Shaping a nanobody against a rubrerythrin domain protein

The target is a rubrerythrin diiron-binding domain-containing protein from Chloroflexota, or possibly one domain of it. The site is a helical surface where nonpolar side chains lie among charged ones.

Target sequence: MEPLEMAIRMEMEGKAFYRTASEKSTDELGKALFARLAGEEDFHAAKAREIAEFLARGEKPLAIEESLDNGDHIRAIFAEAQKKARSKRRSGTARELDLIKTALEIEEKSRKFYETHGASARTEFERRFFIALSHEERGHYLSLVDYREYLTDPTGWFTRTERHSLDGG

Starting nanobody sequence: QVQLVESGGALVQPGGSLRLSCAASGFTSGIAALRWYRQAPGKEREWVAGMYSGLGITSYEDSVKGRFTISRDDARNTVYLQMNSLKPEDTAVYYCNVESFGQYWGQGTQVTVSS

A model of the two together, with the target as the first chain:
Amino acid sequence: MEPLEMAIRMEMEGKAFYRTASEKSTDELGKALFARLAGEEDFHAAKAREIAEFLARGEKPLAIEESLDNGDHIRAIFAEAQKKARSKRRSGTARELDLIKTALEIEEKSRKFYETHGASARTEFERRFFIALSHEERGHYLSLVDYREYLTDPTGWFTRTERHSLDGG
Amino acid sequence: QVQLVESGGALVQPGGSLRLSCAASGFTSGIAALRWYRQAPGKEREWVAGMYSGLGITSYEDSVKGRFTISRDDARNTVYLQMNSLKPEDTAVYYCNVESFGQYWGQGTQVTVSS
């Protein structure tokens, strides 16, 4: 299977998982995070599909690098959502922790795929694209770790967040 | 003309086993997810199991973990749900769901676990 075809498949599978995870979650933060991740996976699949179509016709791919931000945007959105939802930390975290465990596996598999195929890409454009996607998946991974930390140790999570803010001045 | 046809639903005793099948045809693009849902009378449809074959991942609702297994047979284009240690609360219409550039649903197969 060509790397772009496999990328499209993996991104669509990630979208499908995250959409279902958002529906299953009873935690407001989980619903929002999983829904956002589903949208990001959908966007990645669409971009990979567009590139594959242009390359199949022998045409130059469109410029796409401006749309990728290494996952920093999603992490910022999640951190803000956590602050807004702080007063509703209650029962049911086992479901979310189980969903996060699977999600982390998905993100690690995707990141490794993109790193491997970025290193061996036939064109500079494909190399840059796969490397950018690997950074996006790393951002997804980090956001999921932050959510897991919040669910398992909310007090410690708030202390670390507050300390960083005070350190910055 | 995507088609999903479920079969294998039956009346079974508590503690029994049953295997549901879902024959899938008409897909021209990659399948992103293979899922089973169920709906008991008067309740909302709920997700039961999911399979993401490219990633090598299966996932289950907590109440069925260790009892149900989702699998597929690529040669027969068929998805299975093996249901063991059945309980009266498993009584429902079971639906096959496939995601591929959209979601597709079968018509359902009735499972009744009678005590």
């Amino acid at each position: 299977m060509e790397p772009l075809e496999m990328a499209i498949r993996m991104e669509m599978e990630g979208k499908a998982f995250y959409r279902t995870a958002s529906e299953k979650s009873t935690d407001e933060l989980g619903k929002a995070l999983f829904a956002r991740l589903a949208g990001e996976e959908d966007f990645h699949a669409a971009k990979a599909r567009e590139i594959a179509e242009f390359l199949a016709r022998g045409e130059k791919p469109l410029a796409i690098e401006e749309s990728l931000d290494n996952g920093d945007h999603i992490r910022a959105i999640f951190a803000e959502a956590q602050k807004k939802a702080r007063s509703k930390r209650r029962s049911g975290t086992a479901r979310e922790l189980d969903l996060i465990k699977t999600a982390l596996e998905i993100e690690e598999k995707s990141r490794k795929f993109y790193e491997t195929h970025g290193a061996s890409a036939r064109t500079e454009f494909e190399r840059r694209f796969f490397i950018a996607l690997s950074h996006e998946e790393r951002g997804h991974y980090l956001s999921l770790v932050d959510y897991r930390e919040y669910l398992t140790d909310p007090t410690g999570w708030f202390t670390r967040t507050e300390r960083h803010s005070l350190d910055g001045g | 003309q995507v088609q999903l046809v479920e079969s294998g639903g039956a009346l079974v005793q508590p503690g029994g086993s049953l295997r549901l099948s879902c024959a899938a045809s008409g897909f021209t693009s990659g399948i992103a997810a293979l899922r089973w849902y169920r709906q008991a009378p008067g309740k909302e449809r709920e997700w039961v199991a999911g399979m993401y074959s490219g990633l090598g991942i299966t996932s289950y609702e907590d109440s069925v973990k260790g009892r149900f297994t989702i699998s597929r047979d690529d040669a027969r284009n068929t998805v299975y749900l093996q249901m063991n240690s059945l309980k009266p609360e498993d009584t429902a219409v079971y639906y096959c769901n496939v995601e591929s550039f959209g979601q597709y649903w079968g018509q359902g197969t009735q499972v009744t676990v009678s005590s």

Nothing here is measured: every structure and outcome is a computed prediction. Residues are numbered sequentially along each chain, not by an antibody scheme. Each variant makes a replacement in the binder and is compared with the parent, the best design so far.

Should Y52I be considered a predicted gain-of-binding variant? No, it is expected to lose a great deal of binding. Y52, in the binder's CDR2 loop, lies against target E13, A16 and F17, whereas the isoleucine variant finds no reliable placement. A branched hydrophobic side chain apparently cannot stand in for the flat ring.

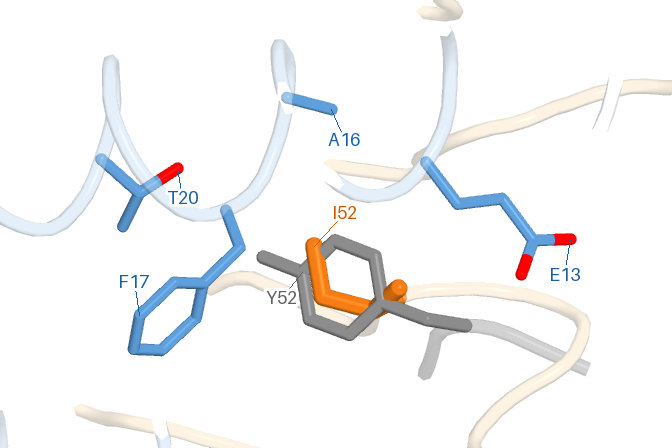
Y52I near target E13, A16, F17 and T20, with the old side chain gray, the new one orange and target residues blue. These views use one predicted model apiece and draw its polar contacts as dashes; the text follows the consensus of the predictions, so the two can differ.

Does predicted binding get worse or better with Y52N? Much worse, most likely. The model cannot settle on a binding arrangement. Asparagine can form hydrogen bonds as tyrosine does, but probably offers too little surface to cover target A16 and F17.

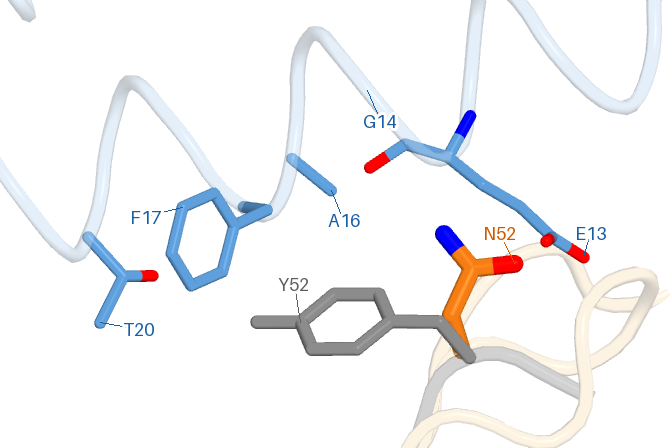
Y52N laid onto the parent's pose, beside target E13, A16, F17 and T20.

What is the effect of Y52R on modelled affinity? Predicted affinity decreases. The binder adopts another pose, in which R52 leaves the tyrosine's patch for target W157 and L166 and a salt bridge with D146. It also lies near the like charge of target R160. These contacts seem a poor exchange for the original fit.

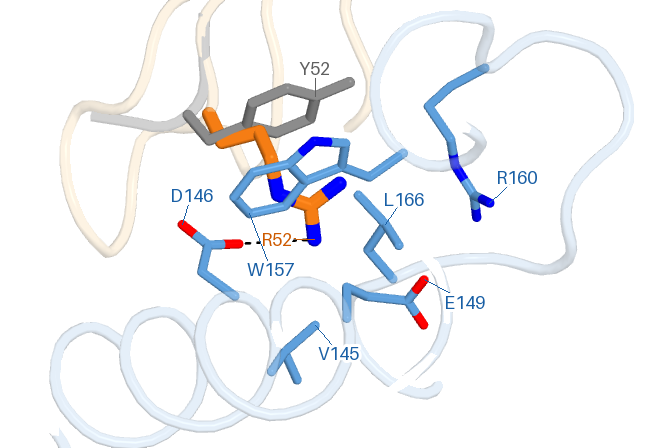
Y52R near target D146, W157, R160 and L166, with the parent laid onto the new pose.

Does I57L reduce predicted binding? Yes, the model suggests a sharp reduction. I57 in CDR2 rests on target E105 and I106, and with leucine no dependable complex emerges. The side chains are isomers with different branch points, so shape probably matters here.

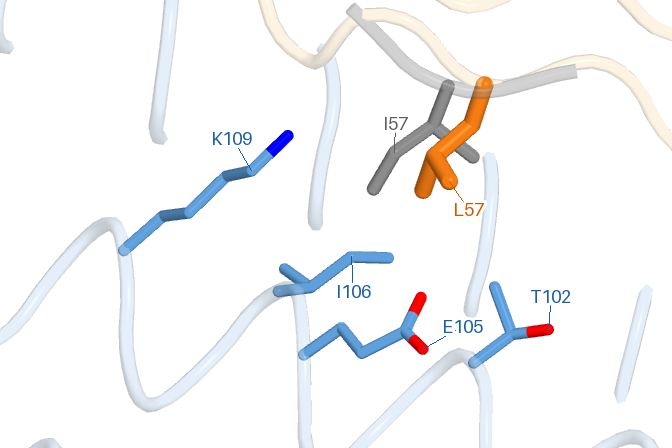
I57L beside target T102, E105, I106 and K109.

Is E99Q expected to gain binding? No, it is predicted to lose binding. E99 in CDR3 touches target A16 and forms a salt bridge with R19. Neutral Q99 instead meets target T123 in a different pose, which suggests that the charge pair helps position the binder.

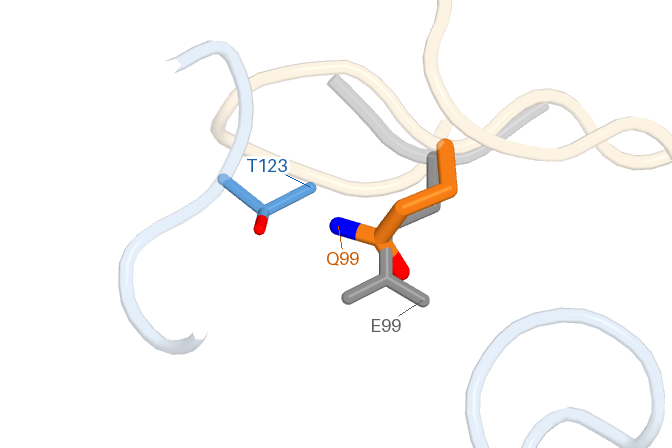
E99Q near target T123, with the parent superimposed on the new pose.

Is modelled binding worse or better with Y52G? Far worse, most likely. Glycine removes the whole side chain that covers target E13, A16 and F17, and the binder's placement becomes uncertain. Added loop flexibility may contribute too.

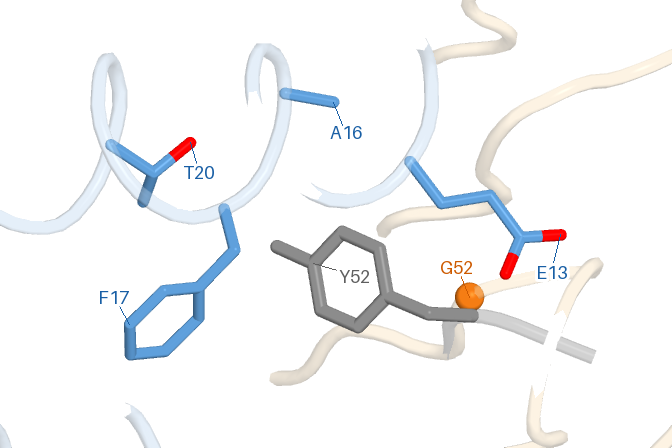
Y52G laid onto the parent's pose, beside target E13, A16, F17 and T20.

How does Y52A affect computed affinity? Predicted affinity falls steeply. Again there is no trustworthy pose. Alanine restrains the backbone more than glycine does, so the missing ring against target A16 and F17 is a likelier explanation than flexibility alone.

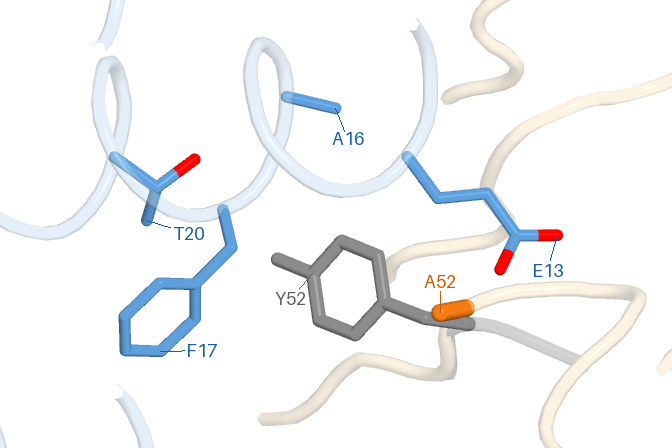
Y52A in the parent's pose, with target E13, A16, F17 and T20.

Does L55P reduce expected binding? Yes, the predicted reduction is large. L55 in CDR2 nestles against target M10, E13 and I106, while its backbone hydrogen-bonds to target E13 and K109. The variant cannot be placed reliably. Proline lacks a backbone NH and restricts loop geometry, so it may disrupt both kinds of contact.

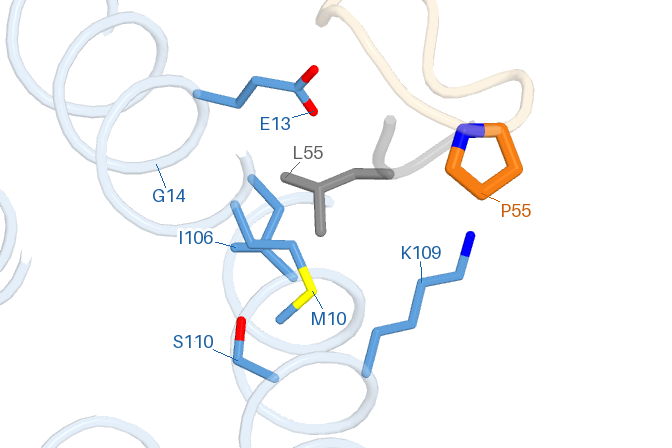
L55P laid onto the parent's pose, near target M10, E13, I106 and K109.

Should S53K count as a predicted gain in binding? No, the model points to a heavy loss. S53 in CDR2 only grazes target R9 and E13, yet lysine leaves the complex unresolved. Those light contacts explain little, though a long, positive side chain might crowd the loop or repel target R9.

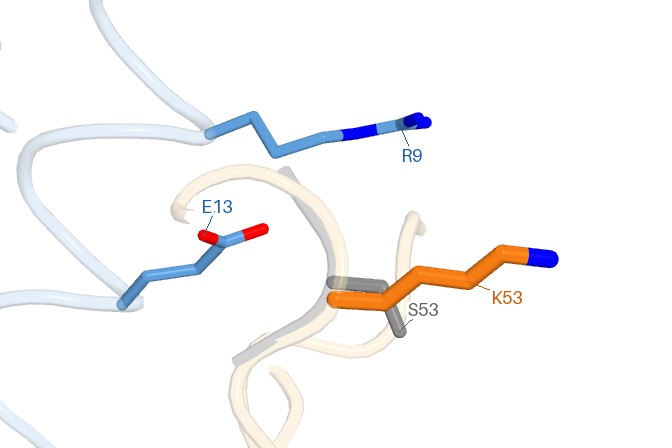
S53K beside target R9 and E13.

Does predicted binding get worse or better with G54F? Better, most likely. G54 in CDR2 offers only a backbone hydrogen bond to target E13. Phenylalanine keeps it and reaches target M6, R9, M10 and F113, plausibly burying a largely nonpolar patch.

Elsewhere in the binder, S53 gains a backbone hydrogen bond to target E13 and E99 a salt bridge with target K15, while I57 loses touch with target E105. G54F is carried forward, and this variant becomes the parent.

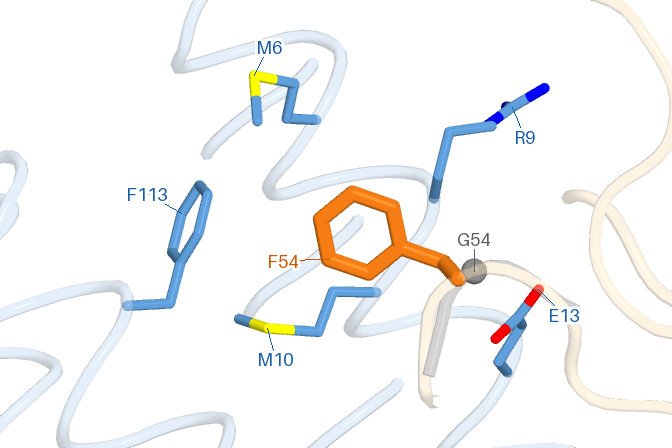
G54F among target M6, R9, M10, E13 and F113.

What does S29T do to modelled affinity? It has no discernible predicted effect. S29 in CDR1 makes no steady contact, and threonine merely brushes target R9. Binder E99, F101 and Q103 lose packing against target K15, A45 and R19, respectively, at no evident cost. The parent keeps serine.

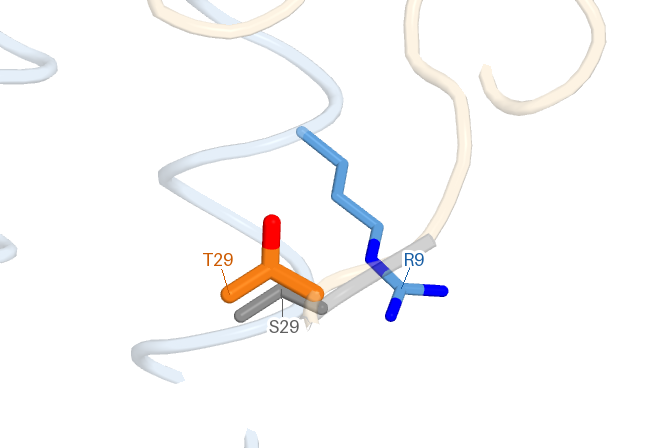
S29T near target R9.

Does A33Y reduce predicted binding? Yes, computed binding drops greatly. A33 in CDR1 sits against target E13, and tyrosine adds contact with target M12. Binder I57 regains target E105, but binder R35 loses its hydrogen bonds to target T20 and the A16 backbone. The bulky ring may wedge this part of the interface apart.

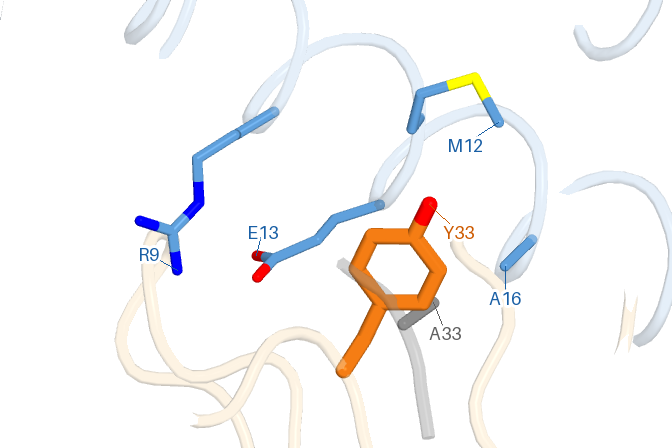
A33Y beside target R9, M12, E13 and A16.

With F54 in the parent, is Y52R a predicted gain-of-binding variant? No, it is expected to lose binding severely. The tyrosine's contacts with target E13, A16 and F17 give way to no convincing pose. The added packing at position 54 apparently does not make Y52 dispensable.

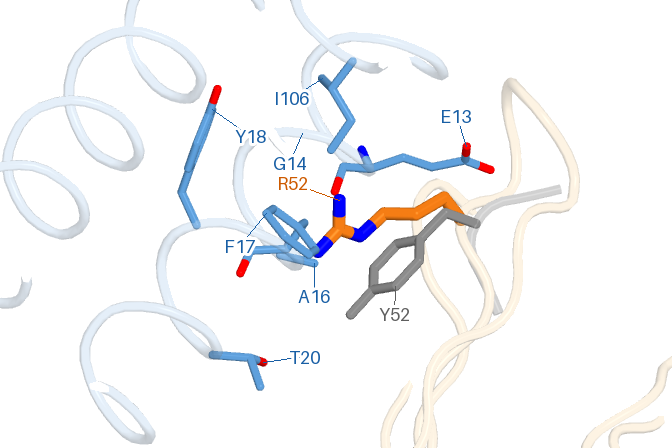
Y52R laid onto the parent's pose, near target E13, A16, F17, T20 and I106.

Is expected binding worse or better with F54I? Most likely neither. Isoleucine gives up target M6 and F113, but lies against R9, M10 and E13 and retains the backbone hydrogen bond. Hydrophobic cover near target R9 and M10 seems to suffice without an aromatic ring. The parent keeps F54.

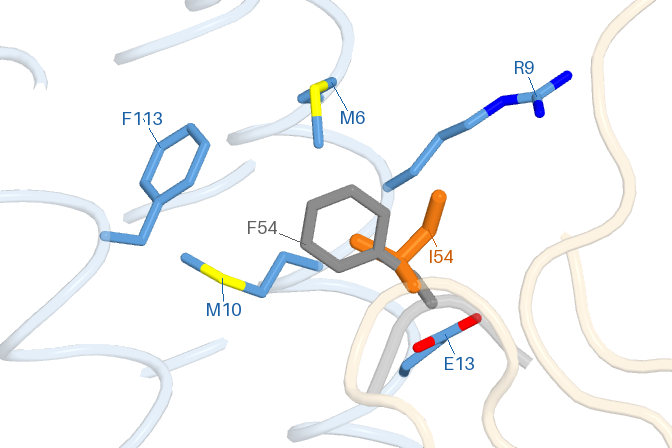
F54I among target M6, R9, M10, E13 and F113.

What is the effect of L55A on computed affinity? Predicted affinity decreases. Alanine keeps the backbone hydrogen bond to target K109, but loses the one to E13 and the packing against M10, E13 and I106. Binder Y52 and F54 also let go of target A16 and M6, respectively. New contacts from binder A32 to target R9 and binder I57 to target E105 do not compensate, suggesting that leucine helps seat the whole loop.

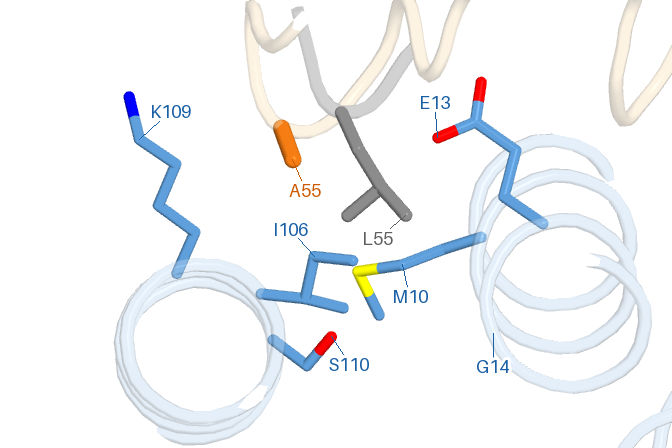
L55A near target M10, E13, I106 and K109.

Does I57Q reduce modelled binding? Yes, it is predicted to reduce it. Glutamine preserves the parent's contacts with target T102 and I106 and adds a hydrogen bond to E105, while binder F54 loses target F113. The new bond may not repay the cost of taking a flexible, polar side chain out of water.

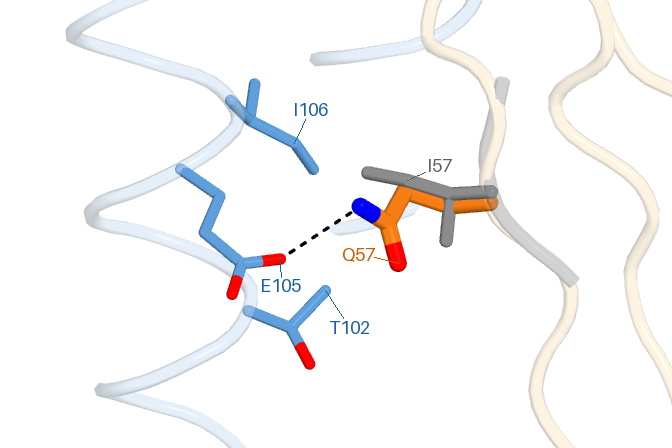
I57Q beside target T102, E105 and I106.

Should F101L be considered a predicted gain-of-binding variant? Yes, it is expected to gain binding. F101 in CDR3 touches target I8, M12, A45, A46 and R49, whereas leucine has no lasting target contact. Binder I57 trades target T102 for E105, and binder E99 loses its packing and salt bridge with target K15. These contacts do not explain the improvement. F101L is carried forward.

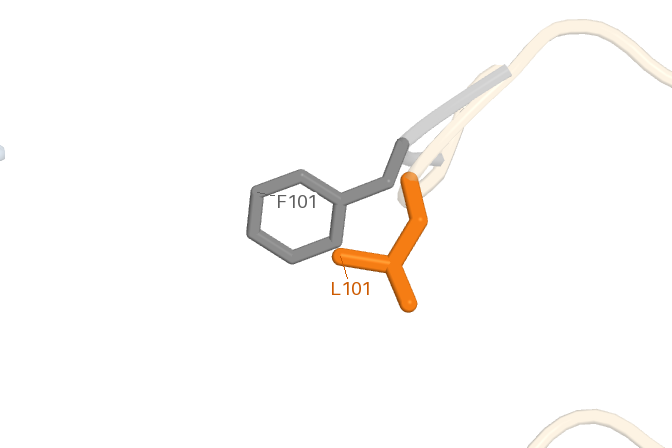
F101L with the parent laid onto the new pose and no target residue near enough to be drawn.

The best design overall is G54F+F101L. It is predicted to bind far better than the starting nanobody, and its interface is modelled with confidence.

Final nanobody sequence: QVQLVESGGALVQPGGSLRLSCAASGFTSGIAALRWYRQAPGKEREWVAGMYSFLGITSYEDSVKGRFTISRDDARNTVYLQMNSLKPEDTAVYYCNVESLGQYWGQGTQVTVSS

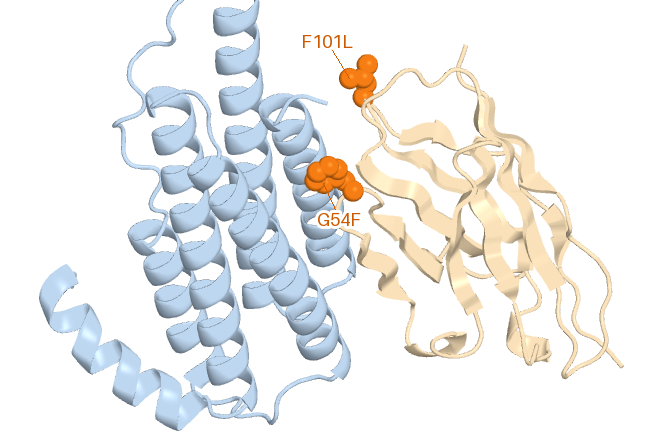
The whole final complex, with the target pale blue, the binder pale orange and the G54F+F101L side chains as orange spheres.

The predictions favor an interface carried by the binder's CDR2. They call for tyrosine at 52 over target E13, A16 and F17, and a sizeable hydrophobic side chain at 54, phenylalanine or isoleucine, over target R9 and M10. Leucine at 55 and isoleucine at 57 cover target I106, while the loop's backbone hydrogen-bonds to target E13 and K109. Around this core, they favor small residues at binder positions 33 and 53, a negative charge at 99 facing target R19, and leucine over phenylalanine at 101, for reasons that remain unclear.

The same predictions argue against replacing the binder's Y52, putting proline or alanine at 55, reshaping I57, neutralizing E99, or adding bulk at 33 or 53. Extra contacts alone are no assurance of better predicted binding.